# Side-chain substitutions in a minibinder for streptococcal ATP synthase subunit delta

The site on the Streptococcus F0F1 ATP synthase subunit delta posed a problem of mixed chemistry. Its largely helical surface placed nonpolar side chains beside polar and charged ones, so a binder had to cover the former without stranding the latter. All structures and binding effects described here were computed, not measured.

Target sequence: MNKKNYRLIEQYAKSLVEIAIEKNIVAVIEEDIYSILTICHENHLVKYFADLSIASTNKIKLVRLFQKSQSEYLNNFLEIIIHNDRVAFLVPIFEKVLEHLSRQTNTFDVKVITAISLTPLQRERLLVLVAQKFNLKPRRLIEEIDEDLIGGFVISANNKVIDTSIRRQLQTLKMKLK

Starting 72-residue binder: MEELEEFLENSEGNFEKLFYKYIEYVARHGSKRYRKISALVLLILREIFGDEYFYKLLKEKLKKYLEKEKKR

Substitutions always refer to the binder, and target residues are marked as such.

## Round 1

Arg33→Leu/Ile37→Arg/Glu60→Asn altered helices 3 and 4. Arg33 had paired with target Asp32 and bonded to the target backbone, Ile37 had contacted target Ile39 and Phe66, and Glu60 had hydrogen-bonded to target His44.

The predicted change in binding was a decrease, and no reliable complex emerged. Losing polar anchors while placing charge against nonpolar residues may have been responsible.

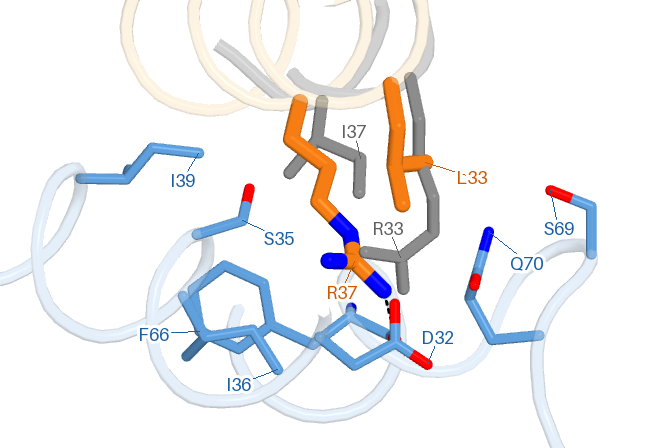
Ile37→Arg and Arg33→Leu near target Asp32, Ile39 and Phe66, with old side chains gray, new ones orange and target residues blue. Throughout, dashed lines are the polar contacts of just the one model drawn; only those that persist from model to model count as bonds in the text.

## Round 2

Val41→Ala/Leu45→Ile/Glu47→Lys changed helix 3. Val41 had touched target Ile39, Asn43 and Leu62, Leu45 had met target Asn43 and Leu45, and Glu47 had paired with target Lys61.

The variant was strongly affinity-reducing in the model, with no dependable placement. Alanine probably left a cavity, and lysine could have repelled target Lys61.

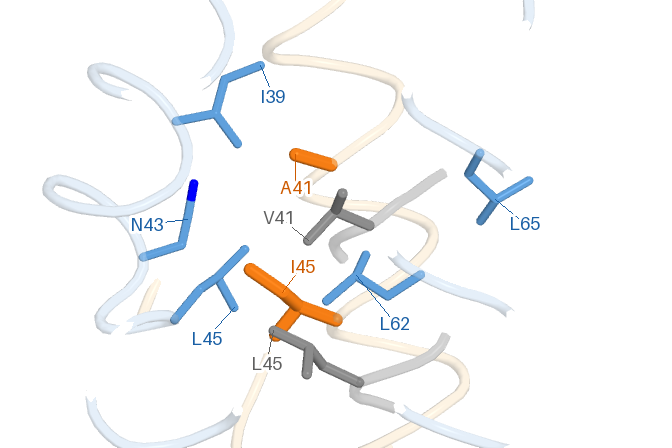
Val41→Ala and Leu45→Ile beside target Ile39, Asn43, Leu45 and Leu62.

## Round 3

In Gly30→Arg/Tyr34→His/Leu40→Ala, the loop glycine had lacked a stable partner. On helix 3, Tyr34 had covered target Thr38 and Ile39 and bonded to target Glu42, while Leu40 had touched target Leu65.

Predicted binding proved superior, and this became the working design. Arg30 formed a salt bridge with target Glu42, His34 kept the packing and hydrogen-bonded to target Ser35, and Ala40 still reached target Leu65. The added charge pair plausibly helped.

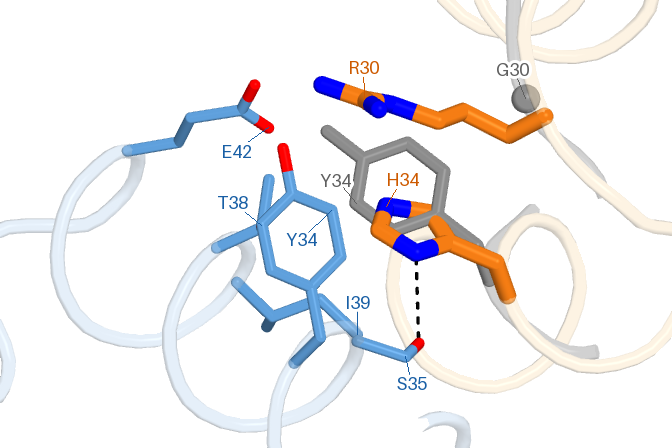
Tyr34→His and Gly30→Arg near target Ser35, Thr38, Ile39 and Glu42.

## Round 4

Ser38→Met/Val41→Lys/Leu45→Thr replaced a serine grazing target Ile39, the valine amid target Ile39, Leu45, Leu62 and Leu65, and a leucine that now also reached target Tyr48.

Relative to the working design, this was predicted to be a far poorer binder. Its position was unresolved, but burying lysine in a nonpolar patch was a likely cost.

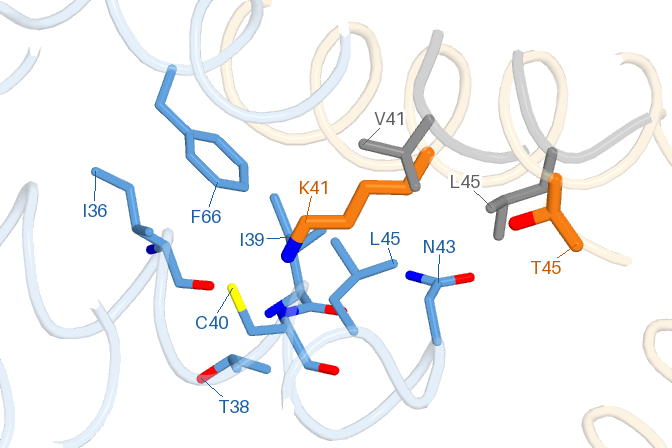
Val41→Lys and Leu45→Thr overlaid on the earlier pose, near target Ile39, Asn43 and Leu45.

## Round 5

Ser38→Asn/Ile48→Val/Lys61→Asn involved the same serine, an isoleucine against target Asn58, and a helix 4 lysine bonded to target Asn43 and the target Glu42 backbone.

Computed binding increased, and the substitutions were retained. Asn38 packed against target Ile39 and took over hydrogen bonding to target Asn43, perhaps because its amide reached farther than serine's hydroxyl. Val48 kept its contact, and Asn61 kept the backbone bond.

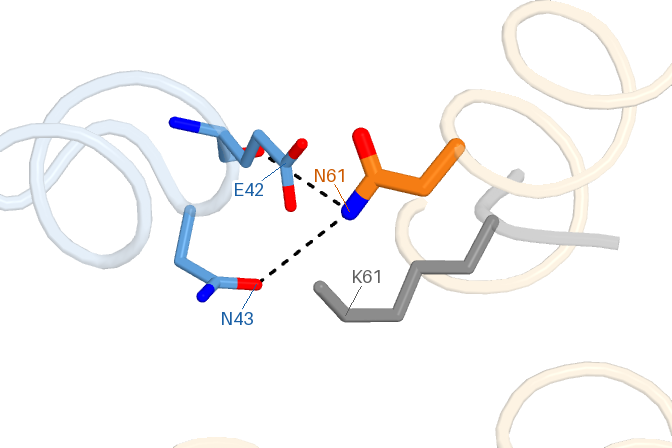
Lys61→Asn beside target Glu42 and Asn43.

## Round 6

Ile37→Gln/Val41→Ile/Leu57→Ile affected Ile37, against target Ile39, Leu65 and Phe66; the central Val41; and Leu57, on helix 4 against target Asn43.

The set sharply reduced predicted affinity and gave no credible pose. Glutamine may have suited the nonpolar patch poorly, or isoleucine may have crowded position 41.

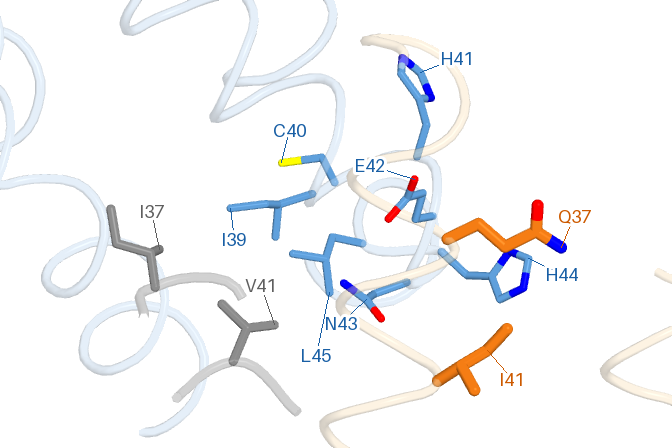
Ile37→Gln and Val41→Ile superimposed on the earlier pose, near target Ile39, Asn43 and Leu45.

## Round 7

Ile37→Val/Ile44→Gln/Tyr53→Glu revisited Ile37. Ile44 had lain against target Lys61, Leu62 and Leu65, and Tyr53 had brushed target Asn43 and His44.

Modelled binding was essentially indistinguishable, so the working design stood. Val37 and Gln44 lost target Leu65, Glu53 found no partner, and the salt bridges of Arg30 and Arg33 lapsed. New packing by binder Val41 and Leu45 may have compensated.

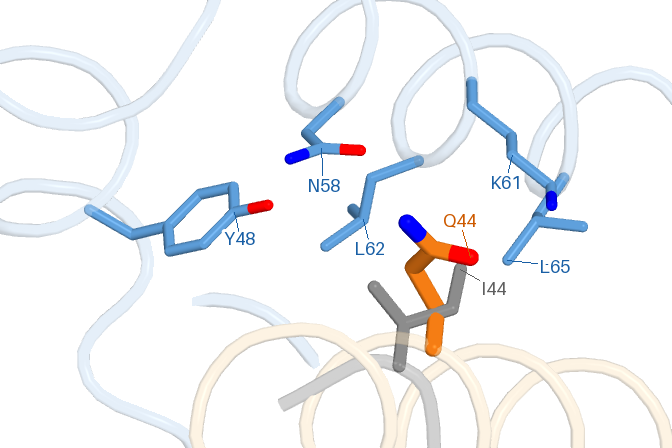
Ile44→Gln near target Lys61, Leu62 and Leu65.

## Round 8

His34→Val/Asn38→Trp/Lys71→Met removed the hydrogen-bonding partners of target Ser35 and Asn43, along with a helix 4 lysine skimming target Ile145.

The result was a much poorer predicted binder. Val34 made only faint contact and Met71 nothing stable. Trp38 spread over target Thr38, Ile39 and Glu42, while Arg30 lost its salt bridge. Added bulk apparently could not replace the polar bonds.

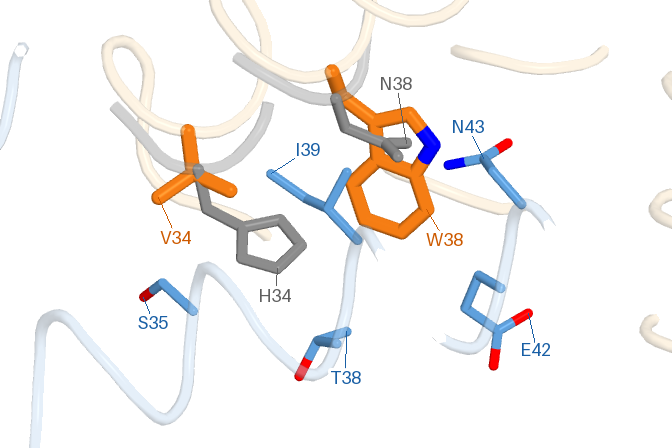
Asn38→Trp and His34→Val near target Ser35, Ile39, Glu42 and Asn43.

## Round 9

In Leu42→Phe/Leu57→Ala/Glu60→Tyr, Leu42 had grazed target Asn43, Leu57 had packed against it, and Glu60 had bonded to target His44.

Predicted binding fell steeply, leaving no trustworthy complex. Helix 4 may have lost its hold on these polar residues.

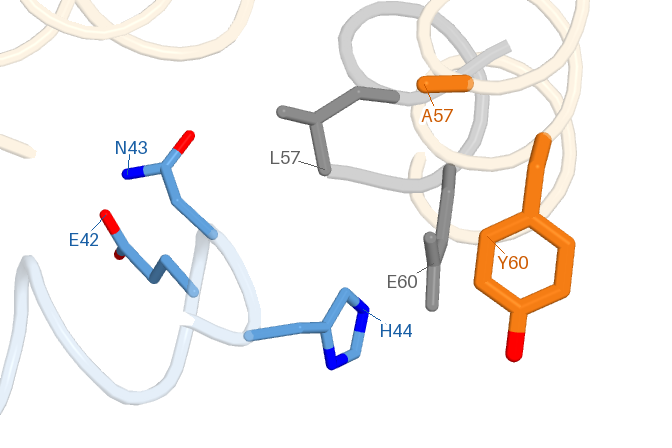
Leu57→Ala and Glu60→Tyr beside target Asn43 and His44.

## Round 10

Lys32→Pro/Phe49→Lys/Lys71→Arg exchanged a lysine without steady contacts early in helix 3, a phenylalanine against target Tyr48 and Ile54, and the lysine near target Ile145.

The combination was affinity-enhancing in the model and was adopted. Pro32 stayed off the interface, and Lys49 lightly touched target Tyr48, Asp51 and Ile54. Arg71 packed against target Ile145 and bonded to its backbone, a possible source of the gain, although this contact did not persist.

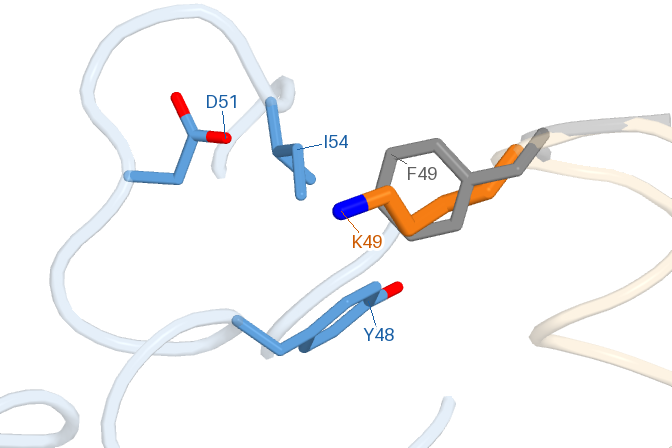
Phe49→Lys near target Tyr48, Asp51 and Ile54.

## Round 11

In Tyr22→Asn/Lys36→Glu/Asn38→Gln, Tyr22 of helix 2 had bonded to target Glu42, Lys36 had been unpartnered, and Asn38 had engaged target Ile39 and Asn43.

Against the working design, computed binding was superior, and the variant replaced it. Glu36 formed a salt bridge with target Lys68, Gln38 kept the bond to target Asn43, and Asn22 disengaged. Binder Lys68 also paired with target Glu42. Better charge complementarity was a likely explanation.

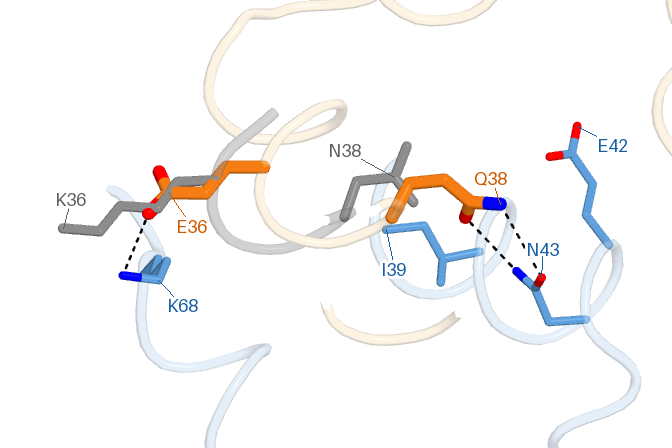
Asn38→Gln and Lys36→Glu near target Asn43 and Lys68.

## Round 12

Ala40→Asp/Leu57→Phe/Tyr65→Arg replaced residues contacting target Leu65, Asn43 and Glu42, respectively, the last through both packing and a hydrogen bond.

This made a far weaker binder by prediction. Asp40 paired with target Lys68 and Phe57 reached target His44, but Arg65 disengaged, and binder Glu60 and Lys68 lost their bonds. These losses, with a carboxylate against target Leu65, probably outweighed the gains.

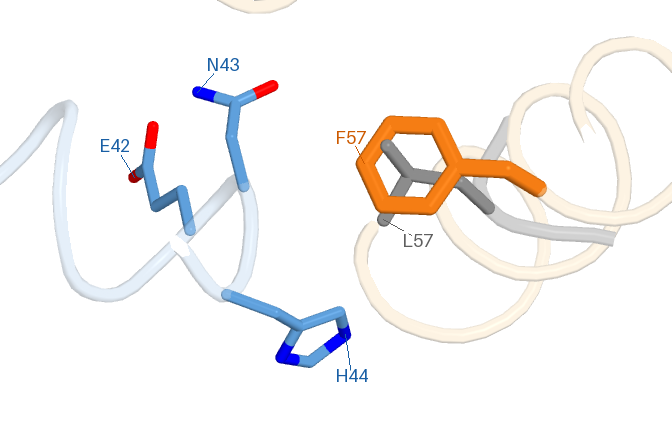
Leu57→Phe beside target Asn43 and His44.

## Round 13

Arg30→Lys/Val48→Ile/Asn61→Val concerned the arginine paired with target Glu42, the valine against target Tyr48 and Asn58, and an asparagine now only grazing target Glu42 and Asn43.

The computed effect was a large decrease in binding. Ile48 kept the same partners and Val61 remained marginal, but Lys30 merely brushed target Thr38, and Glu36 lost target Lys68. The missing salt bridges seemed the likeliest cause.

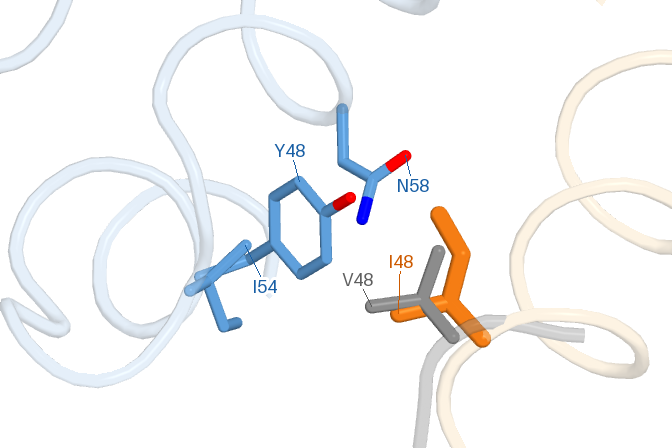
Val48→Ile near target Tyr48 and Asn58.

## Round 14

Before Arg33→Lys/Leu57→Arg/Arg71→Trp, Arg33 had bonded to the target Lys68 backbone and packed against target Lys68 and Gln70. Leu57 had touched target Asn43, and Arg71 had no lasting partner.

The variant lowered predicted affinity. Lys33 traded the backbone bond for a salt bridge with target Asp32, Arg57 bonded to target His44, and Trp71 remained unengaged. Binder Glu60 and Lys68 again lost their bonds, possibly cancelling the additions.

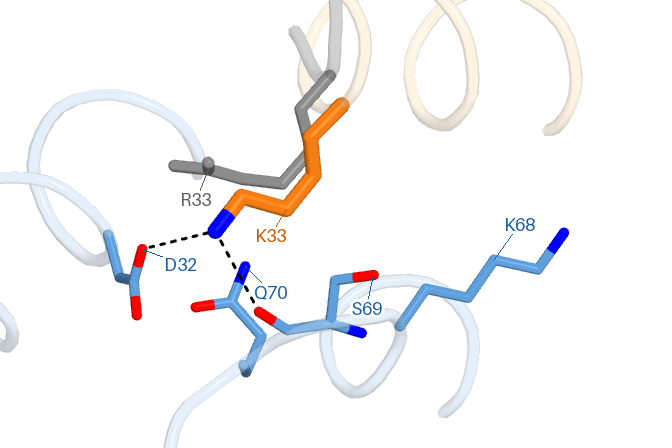
Arg33→Lys near target Asp32, Lys68 and Gln70.

## Round 15

Asn22→Tyr/Ser31→Gly/Arg33→Lys changed two residues without stable contacts and the arginine against target Lys68 and Gln70.

Modelled binding was inferior to the working design's. Tyr22 regained target Glu42, but binder Lys68 lost it. Lys33 kept the backbone bond without arginine's packing, and Gly31 stayed uninvolved. Both Lys33 variants thus suggested, without isolating, a preference for arginine.

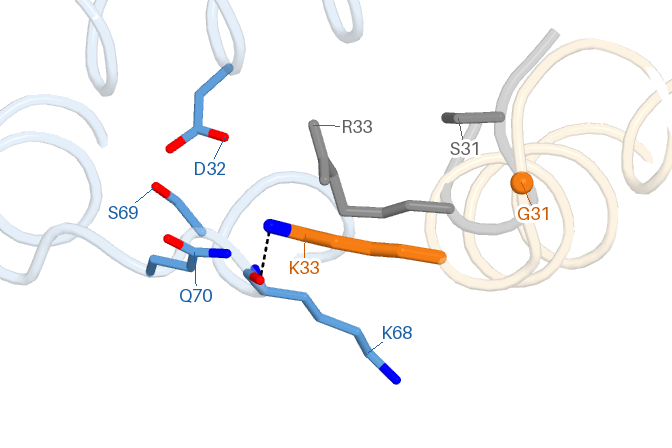
Arg33→Lys and Ser31→Gly near target Asp32, Lys68 and Gln70.

## Round 16

Val41→Pro/Leu45→Ala/Glu47→Arg altered the central valine, the leucine against target Asn43, Leu45 and Tyr48, and the partner of target Lys61.

The variant was expected to bind far more weakly and could not be placed reliably. Proline probably disturbed helix 3, while alanine removed packing and arginine faced a like charge.

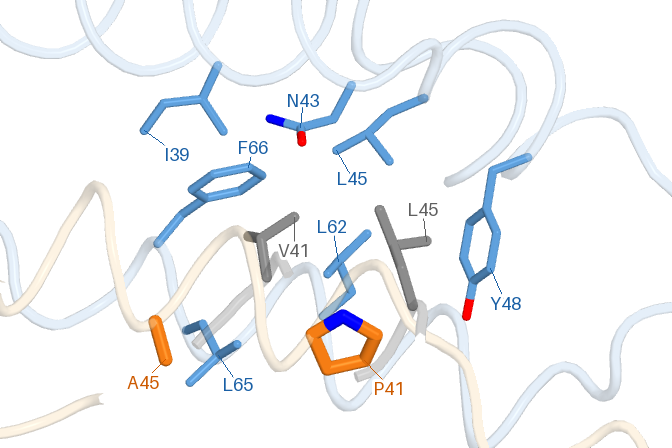
Val41→Pro and Leu45→Ala near target Ile39, Leu45, Tyr48 and Leu62.

## What the predictions favored

The best design came from round 11 and accumulated the substitutions of rounds 3, 5, 10 and 11. Its interface was modelled with confidence, and its predicted binding far exceeded that of the starting design.

Final sequence: MEELEEFLENSEGNFEKLFYKNIEYVARHRSPRHREIQAAVLLILREVKGDEYFYKLLKENLKKYLEKEKRR

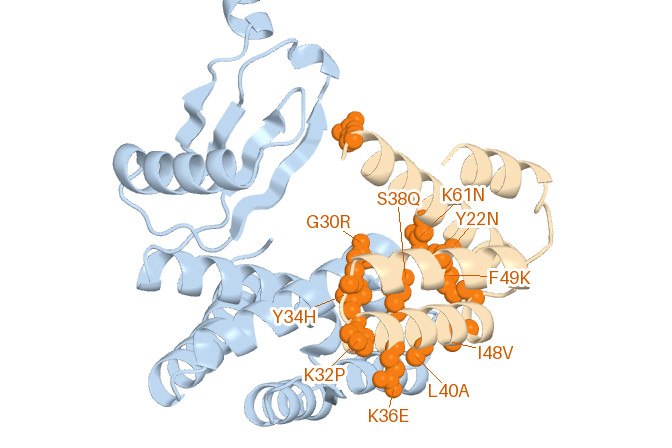
The final complex, with the target pale blue, the binder pale orange and side chains differing from the start as orange spheres.

Substitutions were always grouped, so individual preferences remained inferences. The predictions favored an aliphatic face on helix 3, with binder Ile37, Val41, Ile44 and Leu45 covering target Ile39, Leu45, Leu62, Leu65 and Phe66. Small residues sufficed at positions 40 and 48, and Val37 and Gln44 were tolerated together.

Around this core they favored matched polar groups. Binder Arg30, Tyr65 and Lys68 engaged target Glu42, while Glu36 and Glu47 paired with target Lys68 and Lys61, respectively. Binder Arg33 held the target backbone, His34 bonded to target Ser35, an amide at 38 and Leu57 met target Asn43, and Glu60 bonded to target His44.

The changes to avoid, on this computed evidence, were charge or proline in the core, any replacement of Val41, charge reversal at 47, lysine for arginine at 30 or 33, and nonpolar replacements for the hydrogen-bonding residues at 34 and 38.